# Fitting a nanobody to lipid A 3-O-deacylase

The surface covered by this nanobody is a patch of neighbouring strands and loops on lipid A 3-O-deacylase from Rhodobacterales, where charged side chains mix with small and nonpolar ones.

Target sequence: MKQFLLTAILALGLTGTAQAQSLILGVGYADFQHNGSRDQGVLSLEYQHTPFWERGRLSARLAGAATVHNNGDFHLGAGVAGEYALDRNWFIEASVLPGLYIEGEDSNTLGSRFEVRSLFGVGYRFDNGNALSLAITHKSNASISDFNPGVNSVLLRFHRSF

Starting nanobody: QLQLVESGGGLVQAGGSLRLSCTASGRLAIAGWFRQGPGKEREFVASINGGSGSTYYADSVKGRFTISRDNAKNTLYLQMNSLKSEDTAVYYCAKLVNLRYSPSYYSEDDVDVWGKGTRVTVSS

Backbone model:
Amino acid sequence: MKQFLLTAILALGLTGTAQAQSLILGVGYADFQHNGSRDQGVLSLEYQHTPFWERGRLSARLAGAATVHNNGDFHLGAGVAGEYALDRNWFIEASVLPGLYIEGEDSNTLGSRFEVRSLFGVGYRFDNGNALSLAITHKSNASISDFNPGVNSVLLRFHRSF
Amino acid sequence: QLQLVESGGGLVQAGGSLRLSCTASGRLAIAGWFRQGPGKEREFVASINGGSGSTYYADSVKGRFTISRDNAKNTLYLQMNSLKSEDTAVYYCAKLVNLRYSPSYYSEDDVDVWGKGTRVTVSS
């Protein structure tokens, strides 16, 4: 069973006439530092809600994202995303999405897999509100445990505003 | 480089009307008008979203001023009715940064490109 249909239905059910919400499809590659055996494809689907805080060029939104790797690894996170509007339709973005990381094969303890996705990117916003951004992400237990090898990714991100 | 050129300023009696125009060298997603009165900081007057058509006005001009645009001509208009002496200012056309939300008003920090300005003098 595929969960992307449910996510699409939820996005359609929202009345996004203000173009303040967005659905973001990310594609890219991840590098697993701990093993380093090979790079992996990454697919991400992210929702950002209307801002709960804004001041001038800067805004903050609640966000949720699901990330799938080729090896079956999965991250589901929710947290806060920020955006800063630059001149000439550019913007920078950053987010922190704490969540659950599930390995596709070799995990025997769910509780040890708390992972935070940190993201930083630069994008271009088209006149219709849609955007394209390039971002780096890092998923780790942050500094809660002494060493978490983490996962770094590079994503090309397609933003549809509604 | 996007360029904005205002026109239509001049001298008008209180209670009168004046229409300002702003011609842009390219498309504007969000555009607006600011003004600077004698000895004052530049302040927001009105804005229009080129896609949705949504407009917003400063409280001091609501009901008297109307912003509009002609996309075919890349031209922004400000119709100013029931003018008061307090409306005397240099009026600036502006391209605003593209925000994913609709703020109640913009500050001059939210301006991407400024026009040259056109002077409006309202005499009593």

All structures and binding effects here are inferred by computation, not measured. Each candidate carries one nanobody mutation and is compared with the template, the best design so far. Numbering runs sequentially along each chain rather than by an antibody scheme, and residues belong to the nanobody unless marked as the target's.

## 1. A29D

A29 rests against target D127. Does the A29D candidate lose affinity?

Result: Yes, it is predicted to, and no reliable binding pose emerges. The new carboxylate probably repels that of target D127.

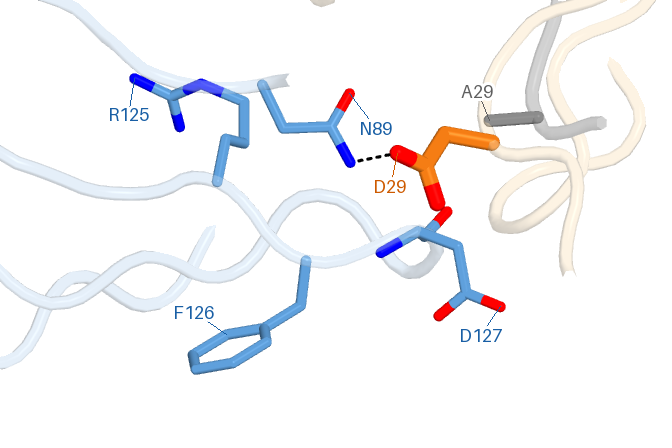
A29D near target N89, R125, F126 and D127, with the old side chain gray, the new one orange and target residues blue. Throughout, dashed lines are the polar contacts of just the one model drawn; the text goes by what most predictions agree on, which may be fewer bonds.

## 2. L99F

L99 lies against target R57. Is the L99F candidate a stronger binder than the template, or a weaker one?

Result: A weaker one, by prediction, with its placement uncertain. A rigid aromatic ring may fit beside the arginine less easily than leucine does.

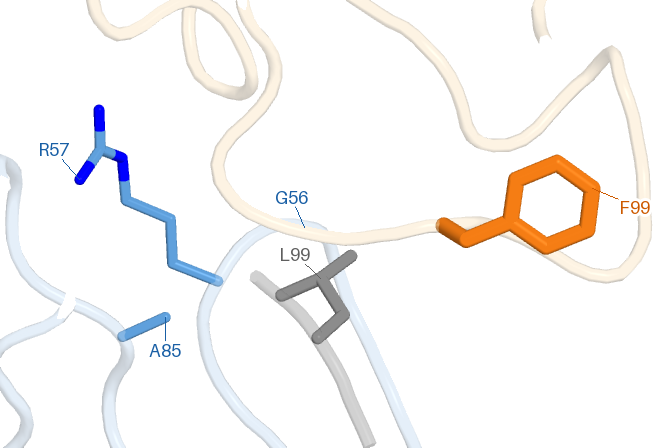
L99F laid onto the template's pose, beside target G56, R57 and A85.

## 3. R100G

R100 hydrogen-bonds to target S22 and Q48 and forms a salt bridge with target E83, while pressing against the like-charged target R61 and R125. Does R100G improve binding, or is it a liability?

Result: It greatly improves predicted binding, and this candidate becomes the template. The G100 backbone hydrogen-bonds to target R61, while N98 loses a backbone partner, target F126. Relief from crowding and charge repulsion plausibly outweighs the arginine's lost bonds.

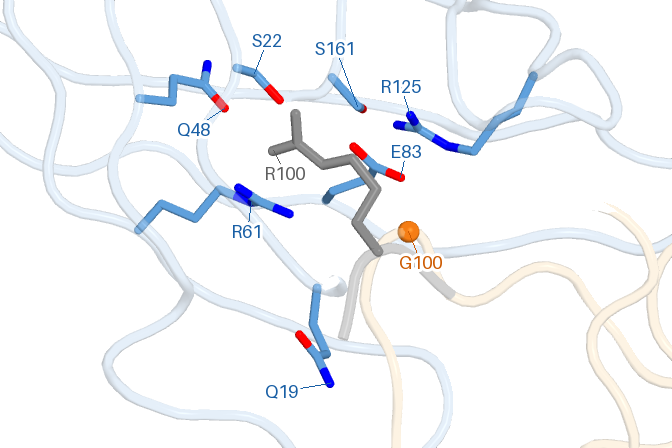
R100G among target S22, Q48, R61, E83 and R125.

## 4. S102Y

S102 only grazes target A18 and Q19. Does S102Y improve complementarity at the interface?

Result: No, modelled binding worsens sharply. Y102 meets target A18, and hydrogen bonds form from K95 to target N89 and from N98 to the target F126 backbone. Y101 trades its bond to the target G56 backbone for one to target E54. These contacts do not explain the loss, though the bulky ring may strain the loop.

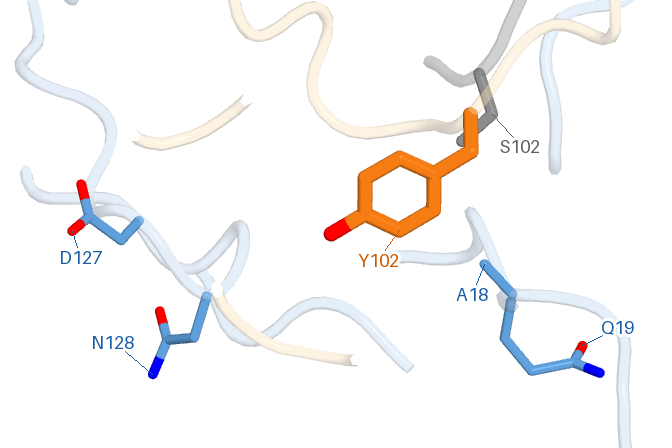
S102Y with target A18, Q19, D127 and N128.

## 5. S102A

Alanine removes the hydroxyl from S102, which skims target A18 and Q19. Does the S102A candidate lose affinity?

Result: No, computed affinity is about the same, and the template stays. A102 makes no lasting target contact, and the hydroxyl appears dispensable.

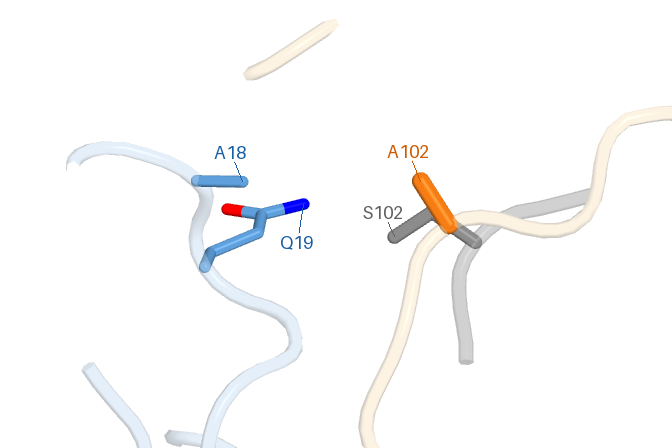
S102A beside target A18 and Q19.

## 6. N98Q

N98 leans on target R125. Which better describes the N98Q candidate: a stronger binder than the template, or a weaker one?

Result: A weaker one in the model. Q98 touches target N89 and R125 and hydrogen-bonds to the backbone of target F126 and D127. The added contacts leave the decline unexplained, although a longer side chain may cost more to hold in place.

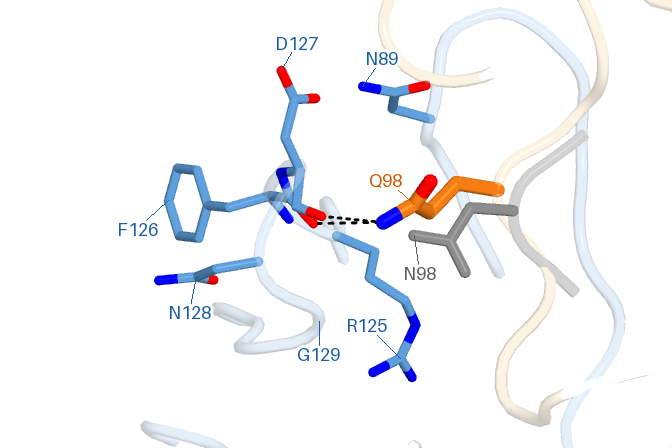
N98Q near target N89, R125, F126 and D127.

## 7. L99P

Proline replaces the L99 side chain that lies against target R57. Does L99P help binding, or is it a liability?

Result: It is a predicted liability. P99 merely brushes target R61, E83, A85 and R125. Losing the leucine's packing, or constraining the backbone, seems to outweigh gains elsewhere: N98 bonds to the target F126 backbone, Y101 bonds to target E54, and D110 meets target G56.

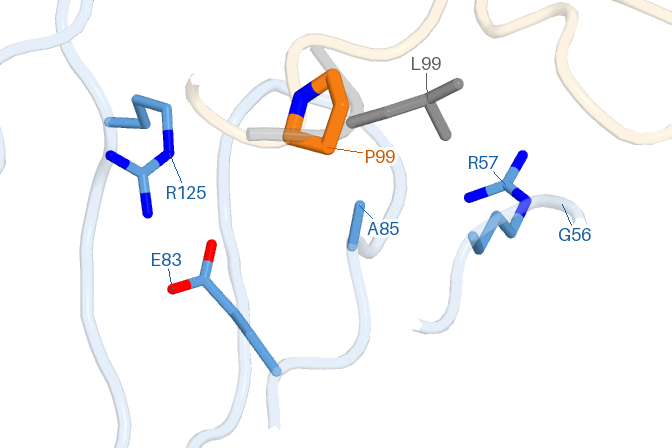
L99P with target R57, E83, A85 and R125.

## 8. S102P

S102 has only glancing contact with target A18 and Q19. Does S102P improve the fit to the target?

Result: Yes, predicted binding improves, and S102P joins R100G in the template. P102 itself scarcely reaches target A20, but N98 now hydrogen-bonds to the backbone of target F126 and D127. Y101 gains contact with target A20 and loses its bond to target G56. Proline may hold the loop in a shape that suits its neighbours.

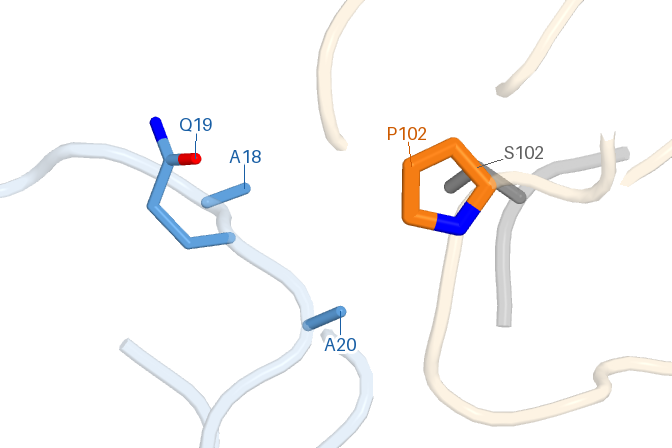
S102P beside target A18, Q19 and A20.

## 9. V97S

V97 nestles against target R57 and A85. Does the V97S candidate lose affinity?

Result: Yes, the computed loss is large, and no dependable pose is found. Small, polar serine probably cannot replace valine's nonpolar contact with the alanine and the arginine's carbon chain.

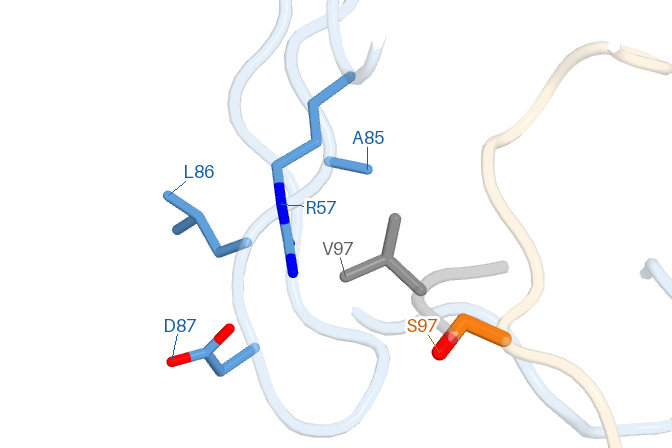
V97S near target R57, A85, L86 and D87.

## 10. Y101M

Y101 lies across target A20, P51, E54 and S59, and hydrogen-bonds to that glutamate. Does Y101M make a stronger binder or a weaker one?

Result: A much weaker one is predicted, without a trustworthy pose. Flexible methionine lacks both the flat ring and the hydroxyl, which likely suit this partly polar patch.

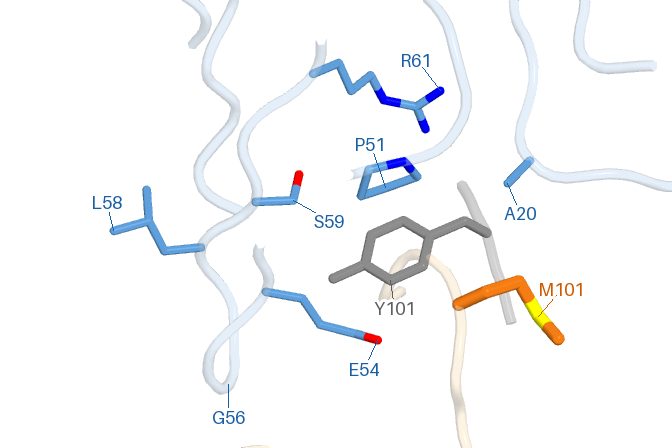
Y101M laid onto the template's pose, with target A20, P51, E54 and S59.

## 11. G100S

In the current template, G100 lightly touches target Q19, R61, R125 and S161. Does G100S improve binding, or is it a liability?

Result: It is a severe liability in the model, and the pose becomes uncertain. Even a small side chain may be too much here, or the loop may need backbone angles that favor glycine.

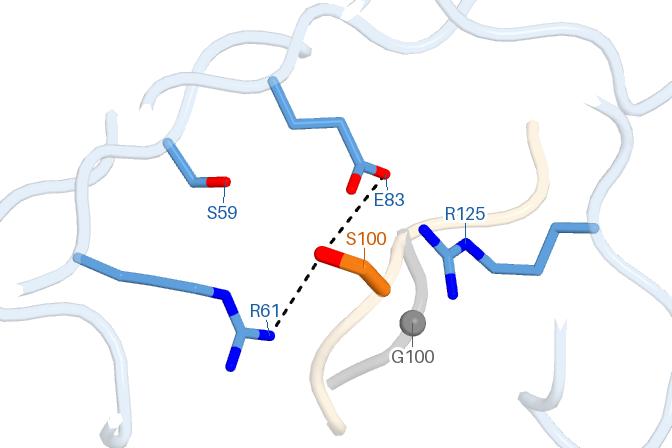
G100S among target S59, R61, E83 and R125.

## 12. N98Y

N98 now rests on target R125 and hydrogen-bonds to the backbone of target F126 and D127. Does N98Y improve complementarity?

Result: No, expected binding is far worse, and the nanobody cannot be placed with confidence. Tyrosine is probably too large to sit against the target backbone as asparagine does.

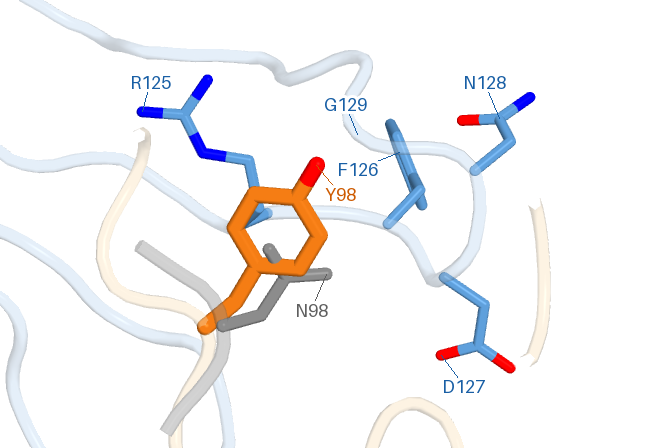
N98Y beside target R125, F126, D127, N128 and G129.

## 13. S104D

S104 hydrogen-bonds to target E54 through both backbone and side chain. Does the S104D candidate lose affinity?

Result: No, predicted affinity is roughly preserved, and the template is kept. D104 has no stable target contact, N98 loses its bonds to the target backbone, and Y101 gives up target A20 while bonding to the target G56 backbone. The contacts do not explain why these losses cost so little.

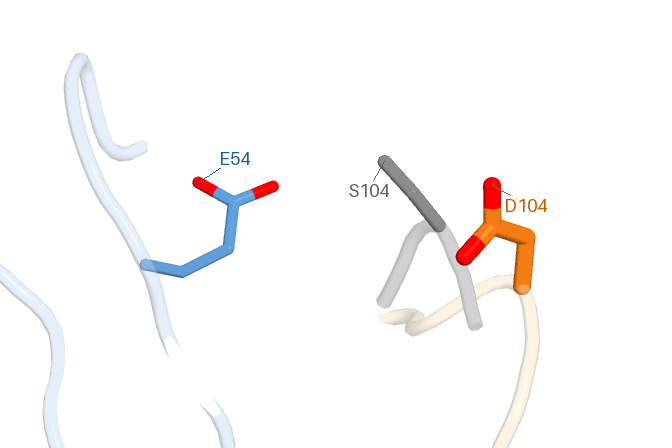
S104D next to target E54.

## 14. D110L

D110 sits against target G56. Is the D110L candidate a stronger binder than the template, or a weaker one?

Result: A weaker one, as modelled. The pose shifts, with L110 against target E54 and N49 engaging target D127 and N128. V97 leaves target A85, Y101 leaves target S59, N98 loses its bond to target D127, and K95 nears the like-charged target R57. The shift probably costs more than it gains.

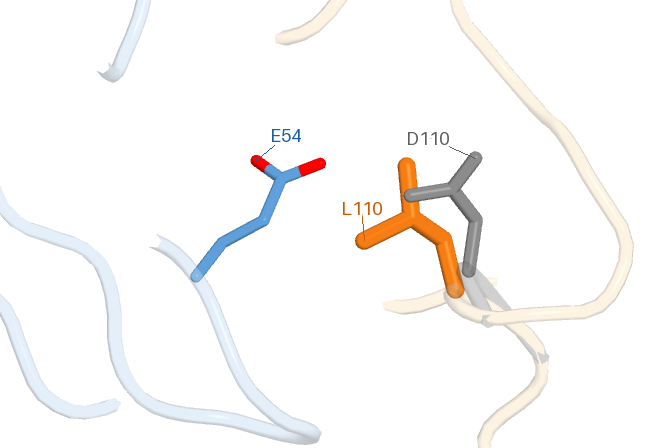
D110L near target E54, with the old binder laid onto the new pose.

## 15. Y101N

Y101 covers target A20, P51, E54 and S59, with a hydrogen bond to the glutamate. Is Y101N an improvement or a liability?

Result: It is a major predicted liability, leaving no convincing pose. Since neither a polar amide nor nonpolar methionine can stand in, the broad aromatic ring likely matters.

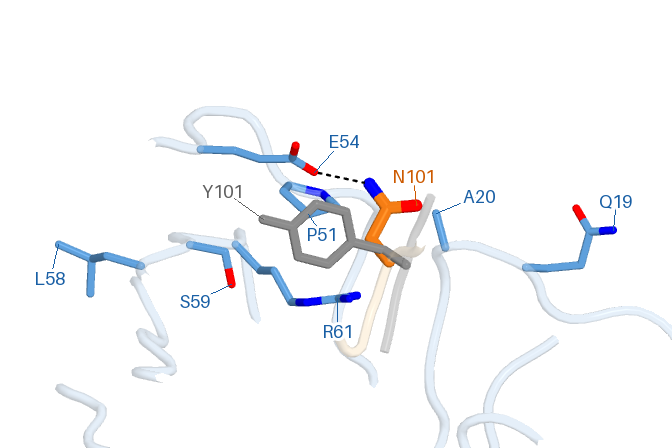
Y101N with target A20, P51, E54 and S59.

## 16. G100Y

G100 makes faint contact with target Q19, R61, R125 and S161. Does G100Y improve complementarity there?

Result: No, computed binding falls steeply, and the pose is unresolved. Arginine, serine and tyrosine all trail glycine, suggesting that space or backbone shape matters beyond charge alone.

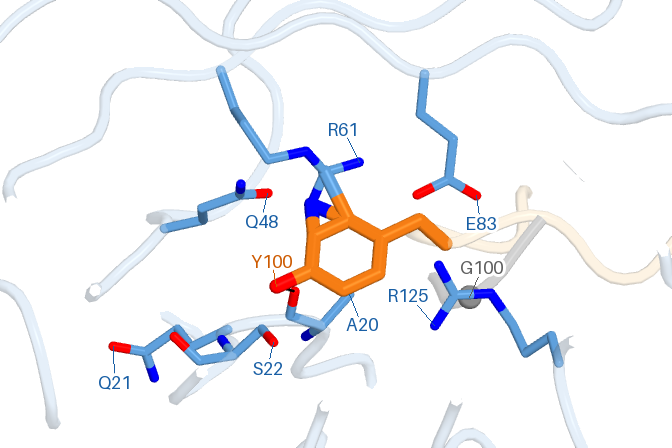
G100Y among target S22, Q48, R61, E83 and R125.

## 17. D112I

D112 touches the like-charged target D87 and hydrogen-bonds to the target R88 backbone. Does the D112I candidate lose affinity?

Result: Yes, a large loss is predicted. I112 just skims target R57 and D87. Although P102 settles against target Q19 and A20, target D127 loses its packing with A29 and its bond with N98, and the D109 backbone no longer bonds to target R57. The aspartate's hydrogen bond appears to anchor the nanobody despite the nearby negative charge.

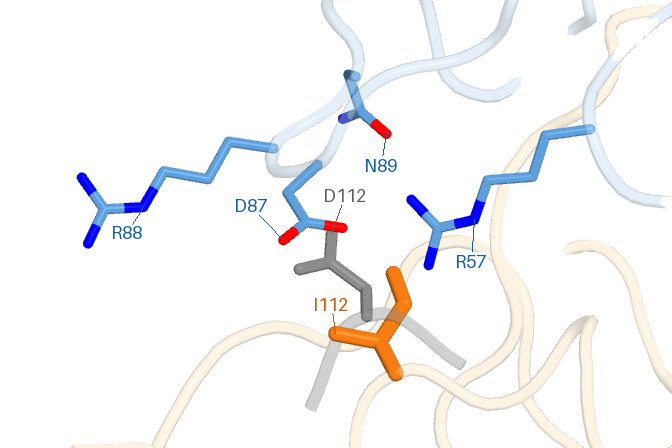
D112I near target R57, D87, R88 and N89.

## 18. D110I

Isoleucine takes the place of D110, which abuts target G56. Does D110I make a stronger binder or a weaker one?

Result: A stronger one, by prediction, and the mutation enters the template. I110 keeps the contact with target G56, while Y101 loses its hydrogen bond to target E54. Given leucine's result, hydrophobicity alone is an unlikely explanation. Branching close to the backbone may give the better fit.

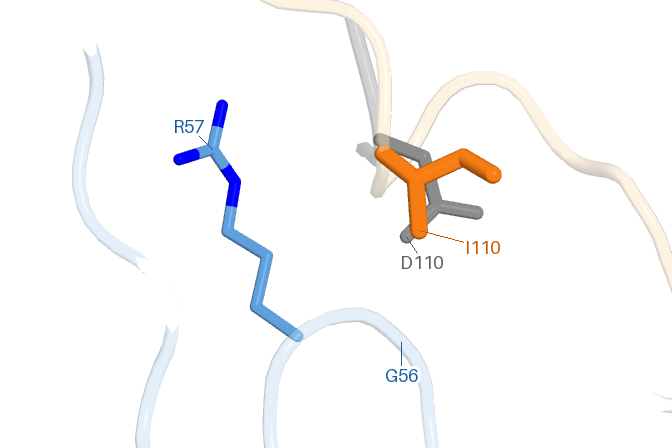
D110I beside target G56 and R57.

## What this target wants from a binder

The best design combines R100G, S102P and D110I. It is predicted to bind far better than the starting nanobody, with a confidently modelled interface.

Final nanobody: QLQLVESGGGLVQAGGSLRLSCTASGRLAIAGWFRQGPGKEREFVASINGGSGSTYYADSVKGRFTISRDNAKNTLYLQMNSLKSEDTAVYYCAKLVNLGYPPSYYSEDIVDVWGKGTRVTVSS

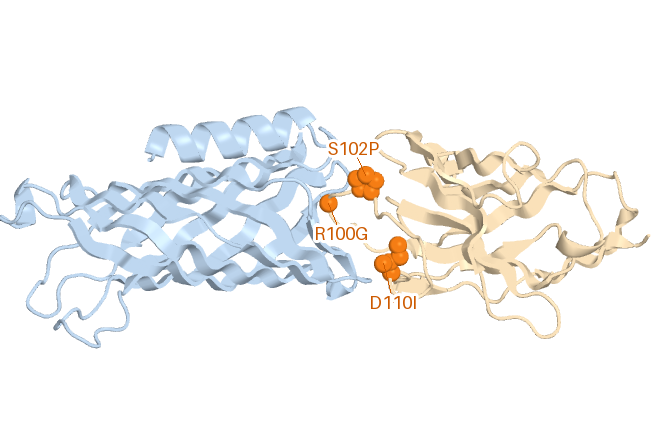
The final complex, with the target pale blue, the nanobody pale orange and the side chains that differ from the start as orange spheres.

The predictions favor an interface carried by V97 and L99 as aliphatic partners for target R57, a short amide at 98 against target R125 and the adjoining backbone, and tyrosine at 101 across target A20, P51, E54 and S59. They also favor aspartate at 112, bonded to the target R88 backbone. In the final model, R27 adds a salt bridge to target D127, and the D109 and V111 backbones bond to target R57, though no candidate tests these positions.

Around this core, the predictions prefer glycine at 100, proline at 102 and isoleucine at 110, while 104 accepts serine or aspartate. They disfavor aspartate at 29 beside target D127, aromatic bulk at 98, 99, 100 or 102, proline at 99 and leucine at 110. Extra contacts are an unreliable guide here, since the largest predicted gain comes from removing a well-connected side chain.